The binder covered a patch of chorismate dehydratase from Selenomonadaceae made up of helical segments, a strand and their adjoining loops. This surface mixed small and aliphatic side chains with histidines and charged groups.

The target sequence: MRMVPRLGHIAFLNVLPLTYALAHGAAQGLDILRATPAQLNGRLEAKNLDVSGVSSITYARHADDLLILPDVCIASDGDVRSVLLVSRVPAENIGARRVLLSDKSASSHALLKIILRRAYDAAPQYETRALTPEDPVPEGAAGALFIGDDALELYHHPPDGIYIYDLAREWKQMTGARMVFGIWAAARTFAAAHPAALEMVHGRIAAAFEGWDAVKDAAITEVLSHDGRFTRAQLTEYLGSAVVWQLDEATLAGLRLFYRYAAEDGLIARAPTIELARV

The starting design, a 65-residue minibinder: MSEEKFKEFLDFFRKNDPDDDEAYEFFKEYYEDNKDGGPEDLSFYELWFIFKIQYVNREFYYADR

Here is the predicted structure of the unmutated complex.
Amino acid sequence: MRMVPRLGHIAFLNVLPLTYALAHGAAQGLDILRATPAQLNGRLEAKNLDVSGVSSITYARHADDLLILPDVCIASDGDVRSVLLVSRVPAENIGARRVLLSDKSASSHALLKIILRRAYDAAPQYETRALTPEDPVPEGAAGALFIGDDALELYHHPPDGIYIYDLAREWKQMTGARMVFGIWAAARTFAAAHPAALEMVHGRIAAAFEGWDAVKDAAITEVLSHDGRFTRAQLTEYLGSAVVWQLDEATLAGLRLFYRYAAEDGLIARAPTIELARV
Amino acid sequence: MSEEKFKEFLDFFRKNDPDDDEAYEFFKEYYEDNKDGGPEDLSFYELWFIFKIQYVNREFYYADR
């Protein structure tokens, strides 16, 4: 029997190097599973998924069952442009007002709560709901958290009279650290049982990001052929300077700090000891 | 994914890739085999990626049928 590793993947623009590689040969011999982040987390917990990109907070909640793959992450060093607080008032005036949270990411909820509490002395009434960029701060809300491609769209087309805060910028200003939004997790049972398969999956993920410069024009062209929301210049800048994919020691230090603050603020039960897979 | 959204996706694909008949026919076959499951809020790029992955690996797909 050939072992066919199961890799969870969500084709967000911030991982376009991996999406492009998978669409152009790197998926051979892999079972690529698509689902919502919650469904992928559930499959990973149930041992029905071997490797997946997950939010950094997911690792904190399941560290006893997961290893982080080395070398690769979804992070920023300063601005990320795709994780935004949009607000009708300056952030220092939010106070206890209502702030809406996107239902698409748990790590960004924690980041916003940390920043608003620590940097702005705010204790908002948070409400999670589906959000649209067409009415980003509905009547009755002081602000809203947007993530992903919707946030990137708002970044480039901000409504009149709305304050926009890049939360990775806010994190860097508050802490001096990089912000890690996502990592690749492997199930510990998979890593123990199939170390060669884990090495192969890690190698393909790492090679996709290492090879980005050689393919970026073609990959961006492919996105633009299927998605009209962005220009080539906007995607080139986003993927060339805003998103950081290398999980190095400076980035790990930022991740440890994020976990410490999340635990201190009661957003996770404890800060995990980060454990990297050996590949 | 609903049949209506899939038809919209196929129209989008045909408009943007008018000469790729093999992929077009594969997407129709794959949809019929797998039309239950997955979130409905995917962009057409995300849908294209899902079908493209299966199309690239279609030799394994047919071998498993």

Nothing here was measured: the structures were predicted, and every binding outcome was inferred from them. Each mutant was compared with the parent sequence, meaning the best design up to that point.

## Mutant 1: Glu46Leu

Predicted affinity fell with Glu46Leu, in the binder's third helix. The mutation swapped a carboxylate for a hydrophobic branch, but neither the starting design nor the mutant could be placed reliably on the target, so no contact explained the loss. Glu46 stayed.

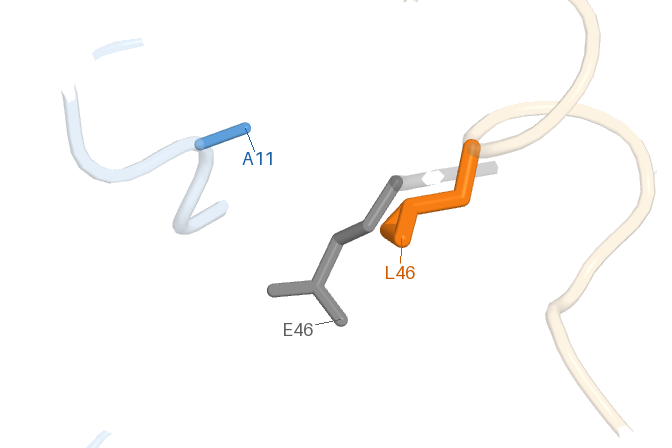
Glu46Leu near target Ala11, with the old side chain in gray, the new one in orange and the target residue in blue. Here and below, any dashes link polar atoms that lie close in one sampled model; the description keeps to bonds found in a majority of the models.

## Mutant 2: Phe12Gln, Asn16Lys, Gly38Trp

Phe12Gln and Asn16Lys in the first helix came with Gly38Trp in a loop, and predicted affinity dropped. Together they removed an aromatic ring, added a positive charge and replaced a flexible residue with a bulky one. Any of these might have mattered, since the binding mode remained uncertain. None was kept.

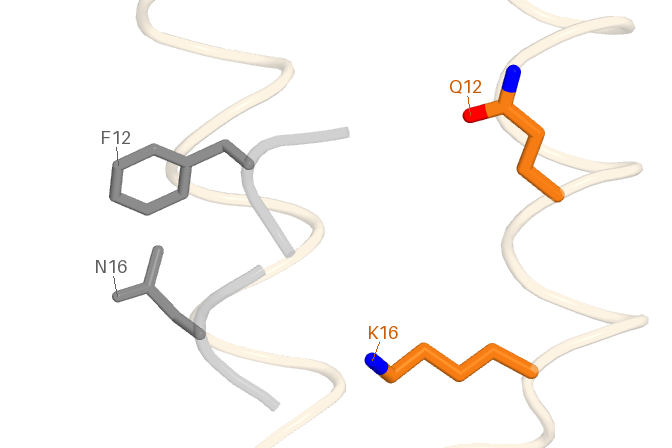
Phe12Gln and Asn16Lys, with the old binder laid onto the new pose and no target residue near enough to draw.

## Mutant 3: Glu46Trp, Trp48His, Ile53Ala

Combining Glu46Trp, Trp48His and Ile53Ala lowered predicted affinity, leaving the parent sequence unchanged. The third helix gained bulk at position 46 and lost hydrophobic surface at 48 and 53. Without a trustworthy complex, the loss could not be traced to a particular interaction.

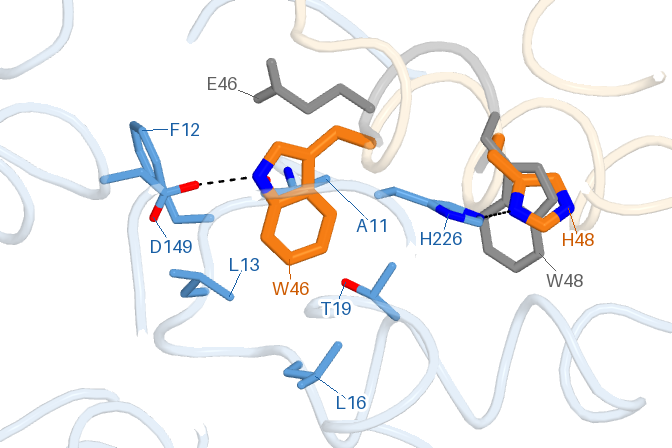
Glu46Trp and Trp48His with target Ala11, Phe12, Leu13, Leu16, Thr19, Asp149 and His226.

## Mutant 4: Lys52Glu

Lys52Glu reversed a charge on the third helix, and predicted affinity fell. Neither version docked convincingly. The target patch included acidic Glu222, so repulsion was a possible cause, though only an inferred one. Lysine was retained.

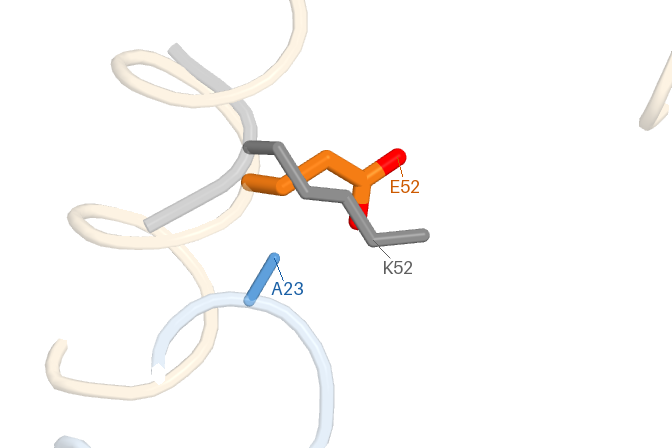
Lys52Glu beside target Ala23.

## Mutant 5: Ile50Leu

Ile50Leu left predicted affinity about level. This third-helix mutation moved a branch point while preserving size and hydrophobicity, and the binder's placement was as doubtful as before. The parent sequence kept Ile50.

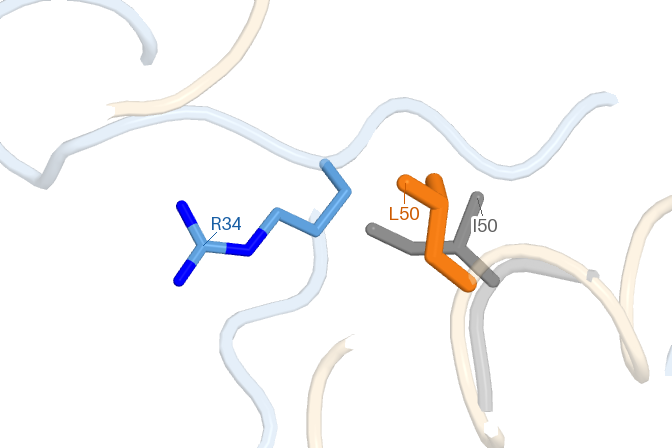
Ile50Leu beside target Arg34.

## Mutant 6: Phe49Asn

With Phe49Asn, predicted affinity declined, and the mutation was dropped. Asparagine offered far less nonpolar surface than phenylalanine and was a poorer helix former. Either property could have hurt in the third helix, but there were no dependable contacts to check.

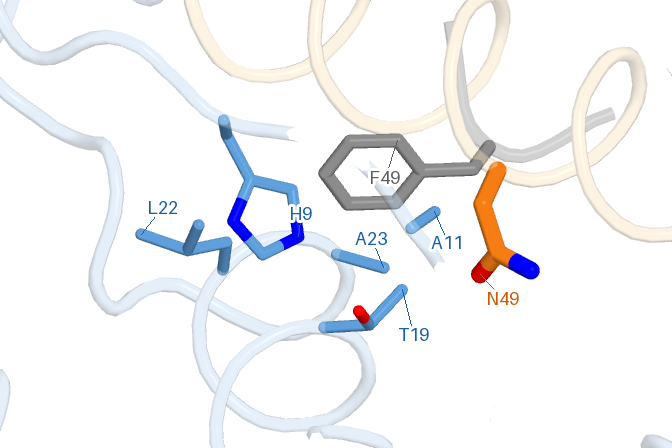
Phe49Asn with target His9, Ala11, Thr19, Leu22 and Ala23.

## Mutant 7: Tyr45Phe

Predicted affinity rose with Tyr45Phe. The binder now took up a well-defined position, with Phe45 on its third helix resting against target Ala11, Thr19 and His226. Only a hydroxyl had been removed, which suggested that this partly nonpolar spot accommodated tyrosine's polar tip poorly. This mutant became the parent sequence.

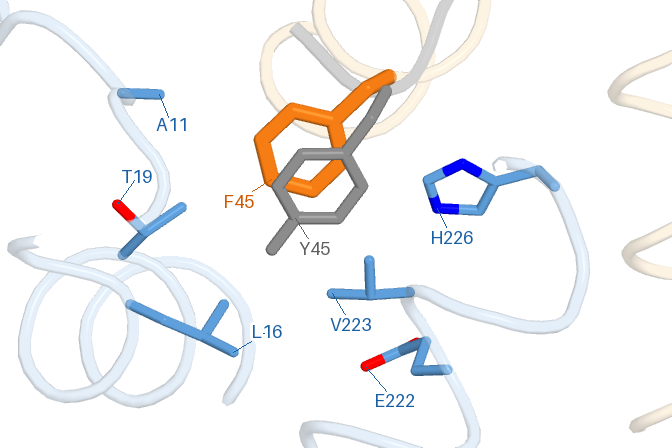
Tyr45Phe among target Ala11, Leu16, Thr19, Glu222, Val223 and His226.

## Mutant 8: Trp48Tyr

Trp48Tyr, a helical turn along from Phe45, brought predicted affinity down. The tryptophan had lain against target Ala23, His24 and Glu222, whereas the tyrosine version had no reliable placement. In this background, the larger ring may have been needed to steady the interface. Trp48 remained in the parent sequence.

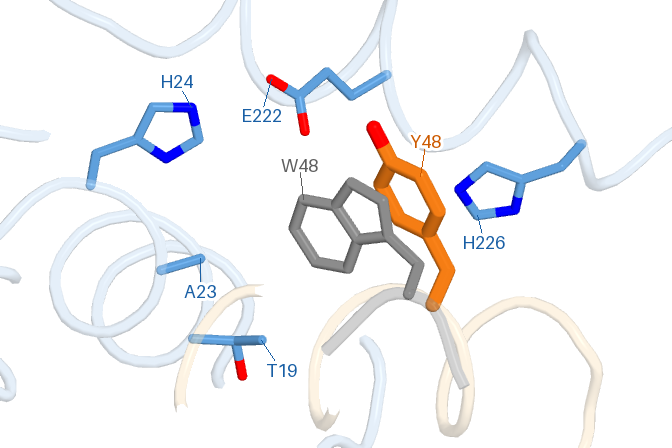
Trp48Tyr with target Thr19, Ala23, His24, Glu222 and His226.

## Mutant 9: Phe44His, Lys52Met

Predicted affinity fell when Phe44His and Lys52Met were paired in the third helix. Binder residue 44 still touched target His226, and residue 52 still touched Ala23. Binder Phe45 even gained packing against target Leu16 and Val223, as did binder Trp48 against His226, so the contacts did not account for the result. Losing lysine's positive charge would fit the Lys52Glu outcome, but the histidine could equally have been responsible. Both mutations were discarded.

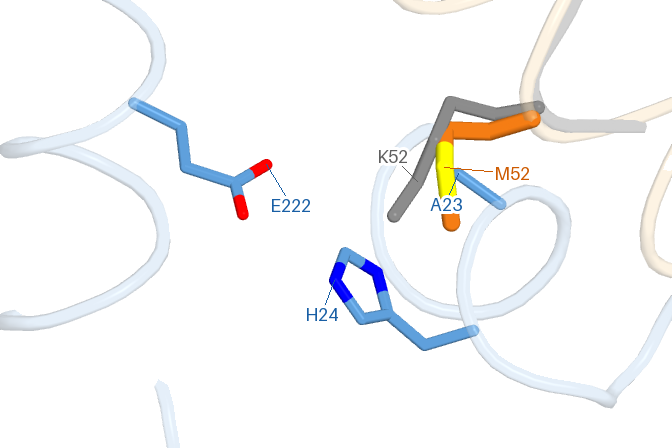
Lys52Met with target Ala23, His24 and Glu222.

## Mutant 10: Leu42Trp, Val56Leu

Leu42Trp in a loop and Val56Leu in the third helix together reduced predicted affinity and were not kept. Binder Leu42 had only grazed target Arg34, while Val56 had sat against target Gly25, Ala27 and Gln28. With both side chains enlarged, the docking became uncertain. Crowding was plausible, although neither mutation was tested alone.

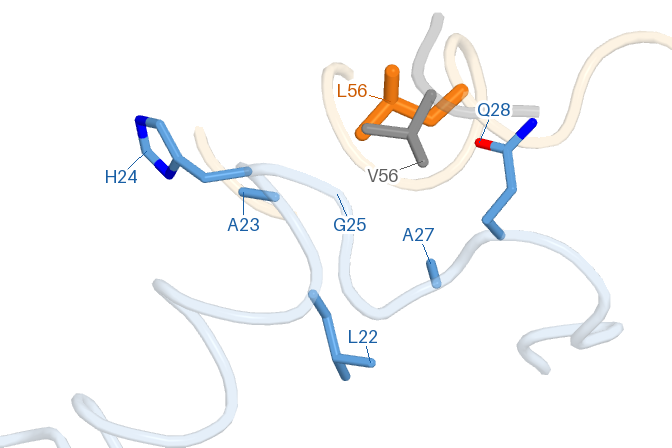
Val56Leu with target Leu22, Ala23, His24, Gly25, Ala27 and Gln28.

## Mutant 11: Phe45Leu, Phe60Leu

Phe45Leu and Phe60Leu, toward opposite ends of the third helix, raised predicted affinity. Leu45 kept the contact with target His226 but traded Ala11 and Thr19 for Val223. Leu60 stayed on target Val4 and met Asp31 in place of Gly29.

Their neighbours shifted too. Binder Trp48 left target Ala23 for His226, and binder Phe49 exchanged target His9 and Leu22 for Leu16 and Glu222. The smaller side chains may have let the helix settle differently, though their separate contributions were unknown. Both entered the parent sequence.

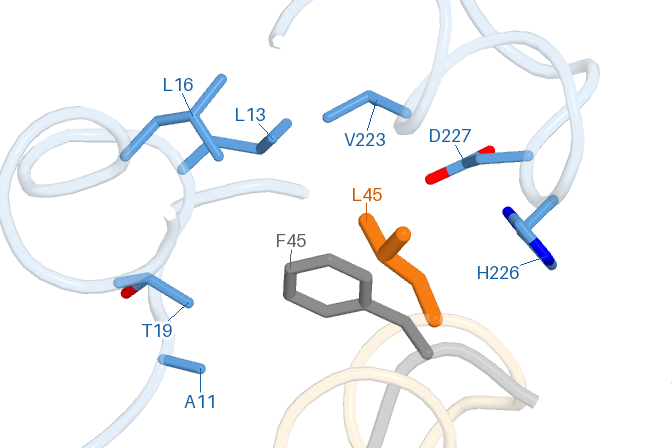
Phe45Leu among target Ala11, Leu13, Leu16, Thr19, Val223, His226 and Asp227.

## Mutant 12: Trp48Tyr

Trp48Tyr was made in the updated parent sequence, and predicted affinity rose. Like the tryptophan, Tyr48 hydrogen-bonded to target Glu222 and leaned on His226, but it also packed against Glu222. Binder Asp17 gained a hydrogen bond to target His226. Meanwhile, binder Phe44 lost contact with His226, Val56 came off target Ala27, and Lys52 lost its hydrogen bond to target His24.

The same mutation had lowered predicted affinity in mutant 8. The likely difference was context: after the leucine mutations, residue 48 already faced Glu222 and His226, where a phenol could supply both a ring and a hydrogen-bond donor. Tyr48 was carried forward.

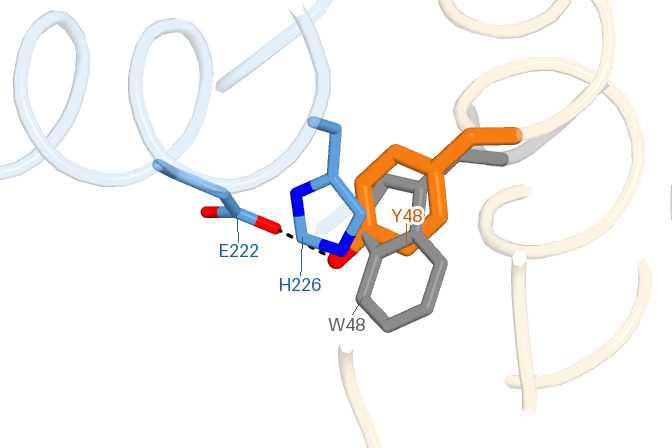
Trp48Tyr with target Glu222 and His226.

## Mutant 13: Phe49Trp, Leu60Phe, Asp64Lys

Predicted affinity climbed with Phe49Trp, Leu60Phe and Asp64Lys, all in the third helix. Trp49 retained contact with target Leu16, Thr19, Ala23 and Glu222, while reaching Ala11 and leaving Val223. The restored Phe60 touched target Val4 and Asp31, just as leucine had. Asp64 had lacked a consistent partner, but Lys64 formed a salt bridge with target Asp31.

A broad indole over mostly small or aliphatic residues and a positive charge opposite an acid were both reasonable explanations, but this mutant did not separate them. All three mutations were kept.

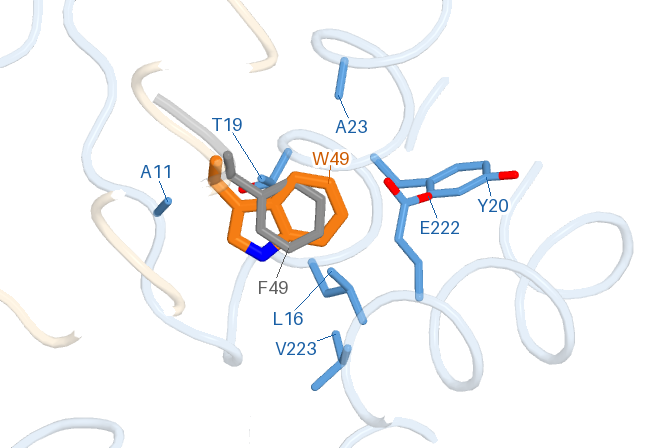
Phe49Trp among target Ala11, Leu16, Thr19, Tyr20, Ala23, Glu222 and Val223.

## Mutant 14: Asn16Ser, Glu46Asp, Ile53Ala

Asn16Ser in the first helix joined Glu46Asp and Ile53Ala in the third, and predicted affinity fell sharply. Ile53 had nestled against target Leu22, Ala23 and Ile32, whereas alanine only brushed Leu22 and Ala23. Binder residue 16 went from skimming target Ser225 and His226 to packing against His226. Residue 46 stayed peripheral, grazing target Ala11 but no longer target Phe12.

Elsewhere, binder Gln54 lost its hydrogen bond to the target Ile32 backbone, and Leu45 and Asn57 lost their packing against target Val223 and Ala27, respectively. New contacts from binder Trp49 to target Tyr20 and from Val56 to target His24 evidently did not compensate. Removing isoleucine's bulk seemed the likeliest cause and fitted mutant 3, but Ile53Ala was never tested alone. The parent sequence stood.

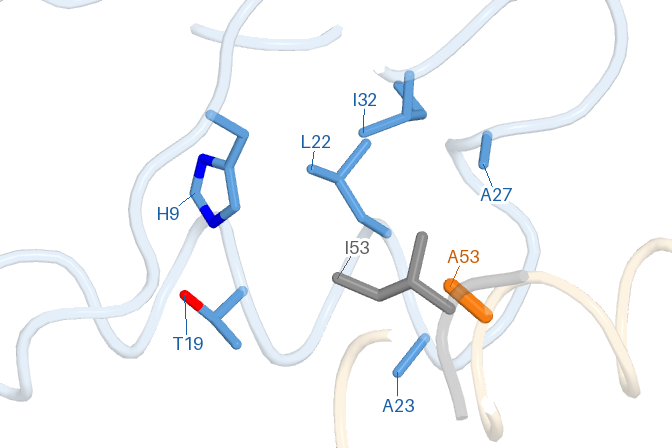
Ile53Ala with target His9, Thr19, Leu22, Ala23, Ala27 and Ile32.

## The resulting design

Mutant 13 ranked highest overall, with a confidently modelled interface and predicted affinity far above that of the start. Its net mutations were Tyr45Leu, Trp48Tyr, Phe49Trp and Asp64Lys.

Its sequence: MSEEKFKEFLDFFRKNDPDDDEAYEFFKEYYEDNKDGGPEDLSFLELYWIFKIQYVNREFYYAKR

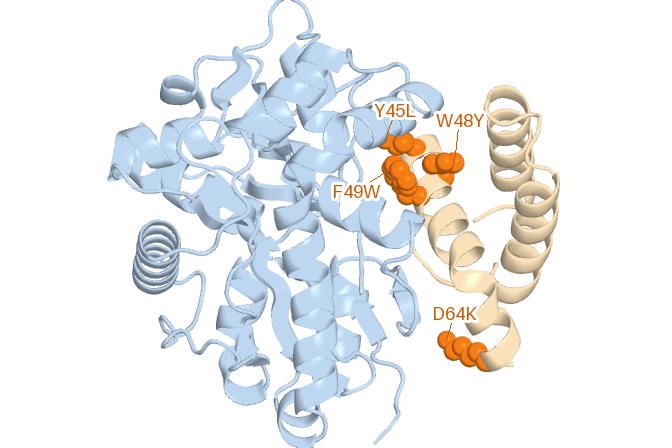
The whole final complex, with the target in pale blue, the binder in pale orange and the side chains that differ from the start as orange spheres.

## What the predictions favored

The predictions favored a binder whose third helix laid a hydrophobic face across the patch. Leu45 met target Leu13, Val223, His226 and Asp227. A large aromatic at 49 covered target Ala11, Leu16, Thr19 and Ala23, and a branched aliphatic at 53 reached Leu22, Ala23 and Ile32. A compact valine at 56 and a hydrophobic residue at 60, against target Val4, continued that face.

Polar groups secured the edges in the model. Binder Tyr48 hydrogen-bonded to target Glu222, and binder Asp17 to target His226. Gln54 bonded to the target backbone at Ile32, and Asn57 at Ala27 and Leu30. Lysines at 52 and 64 paired with target Glu222 and Asp31, respectively.

Single mutations argued against tyrosine at 45, asparagine at 49 and glutamate at 52. Combined mutations argued, less directly, against shrinking 53 or enlarging 42 and 56 together. At 48, the predictions favored an aromatic hydrogen-bond donor, with tyrosine preferred over tryptophan only after the mutations at 45 and 60 had altered the surrounding contacts.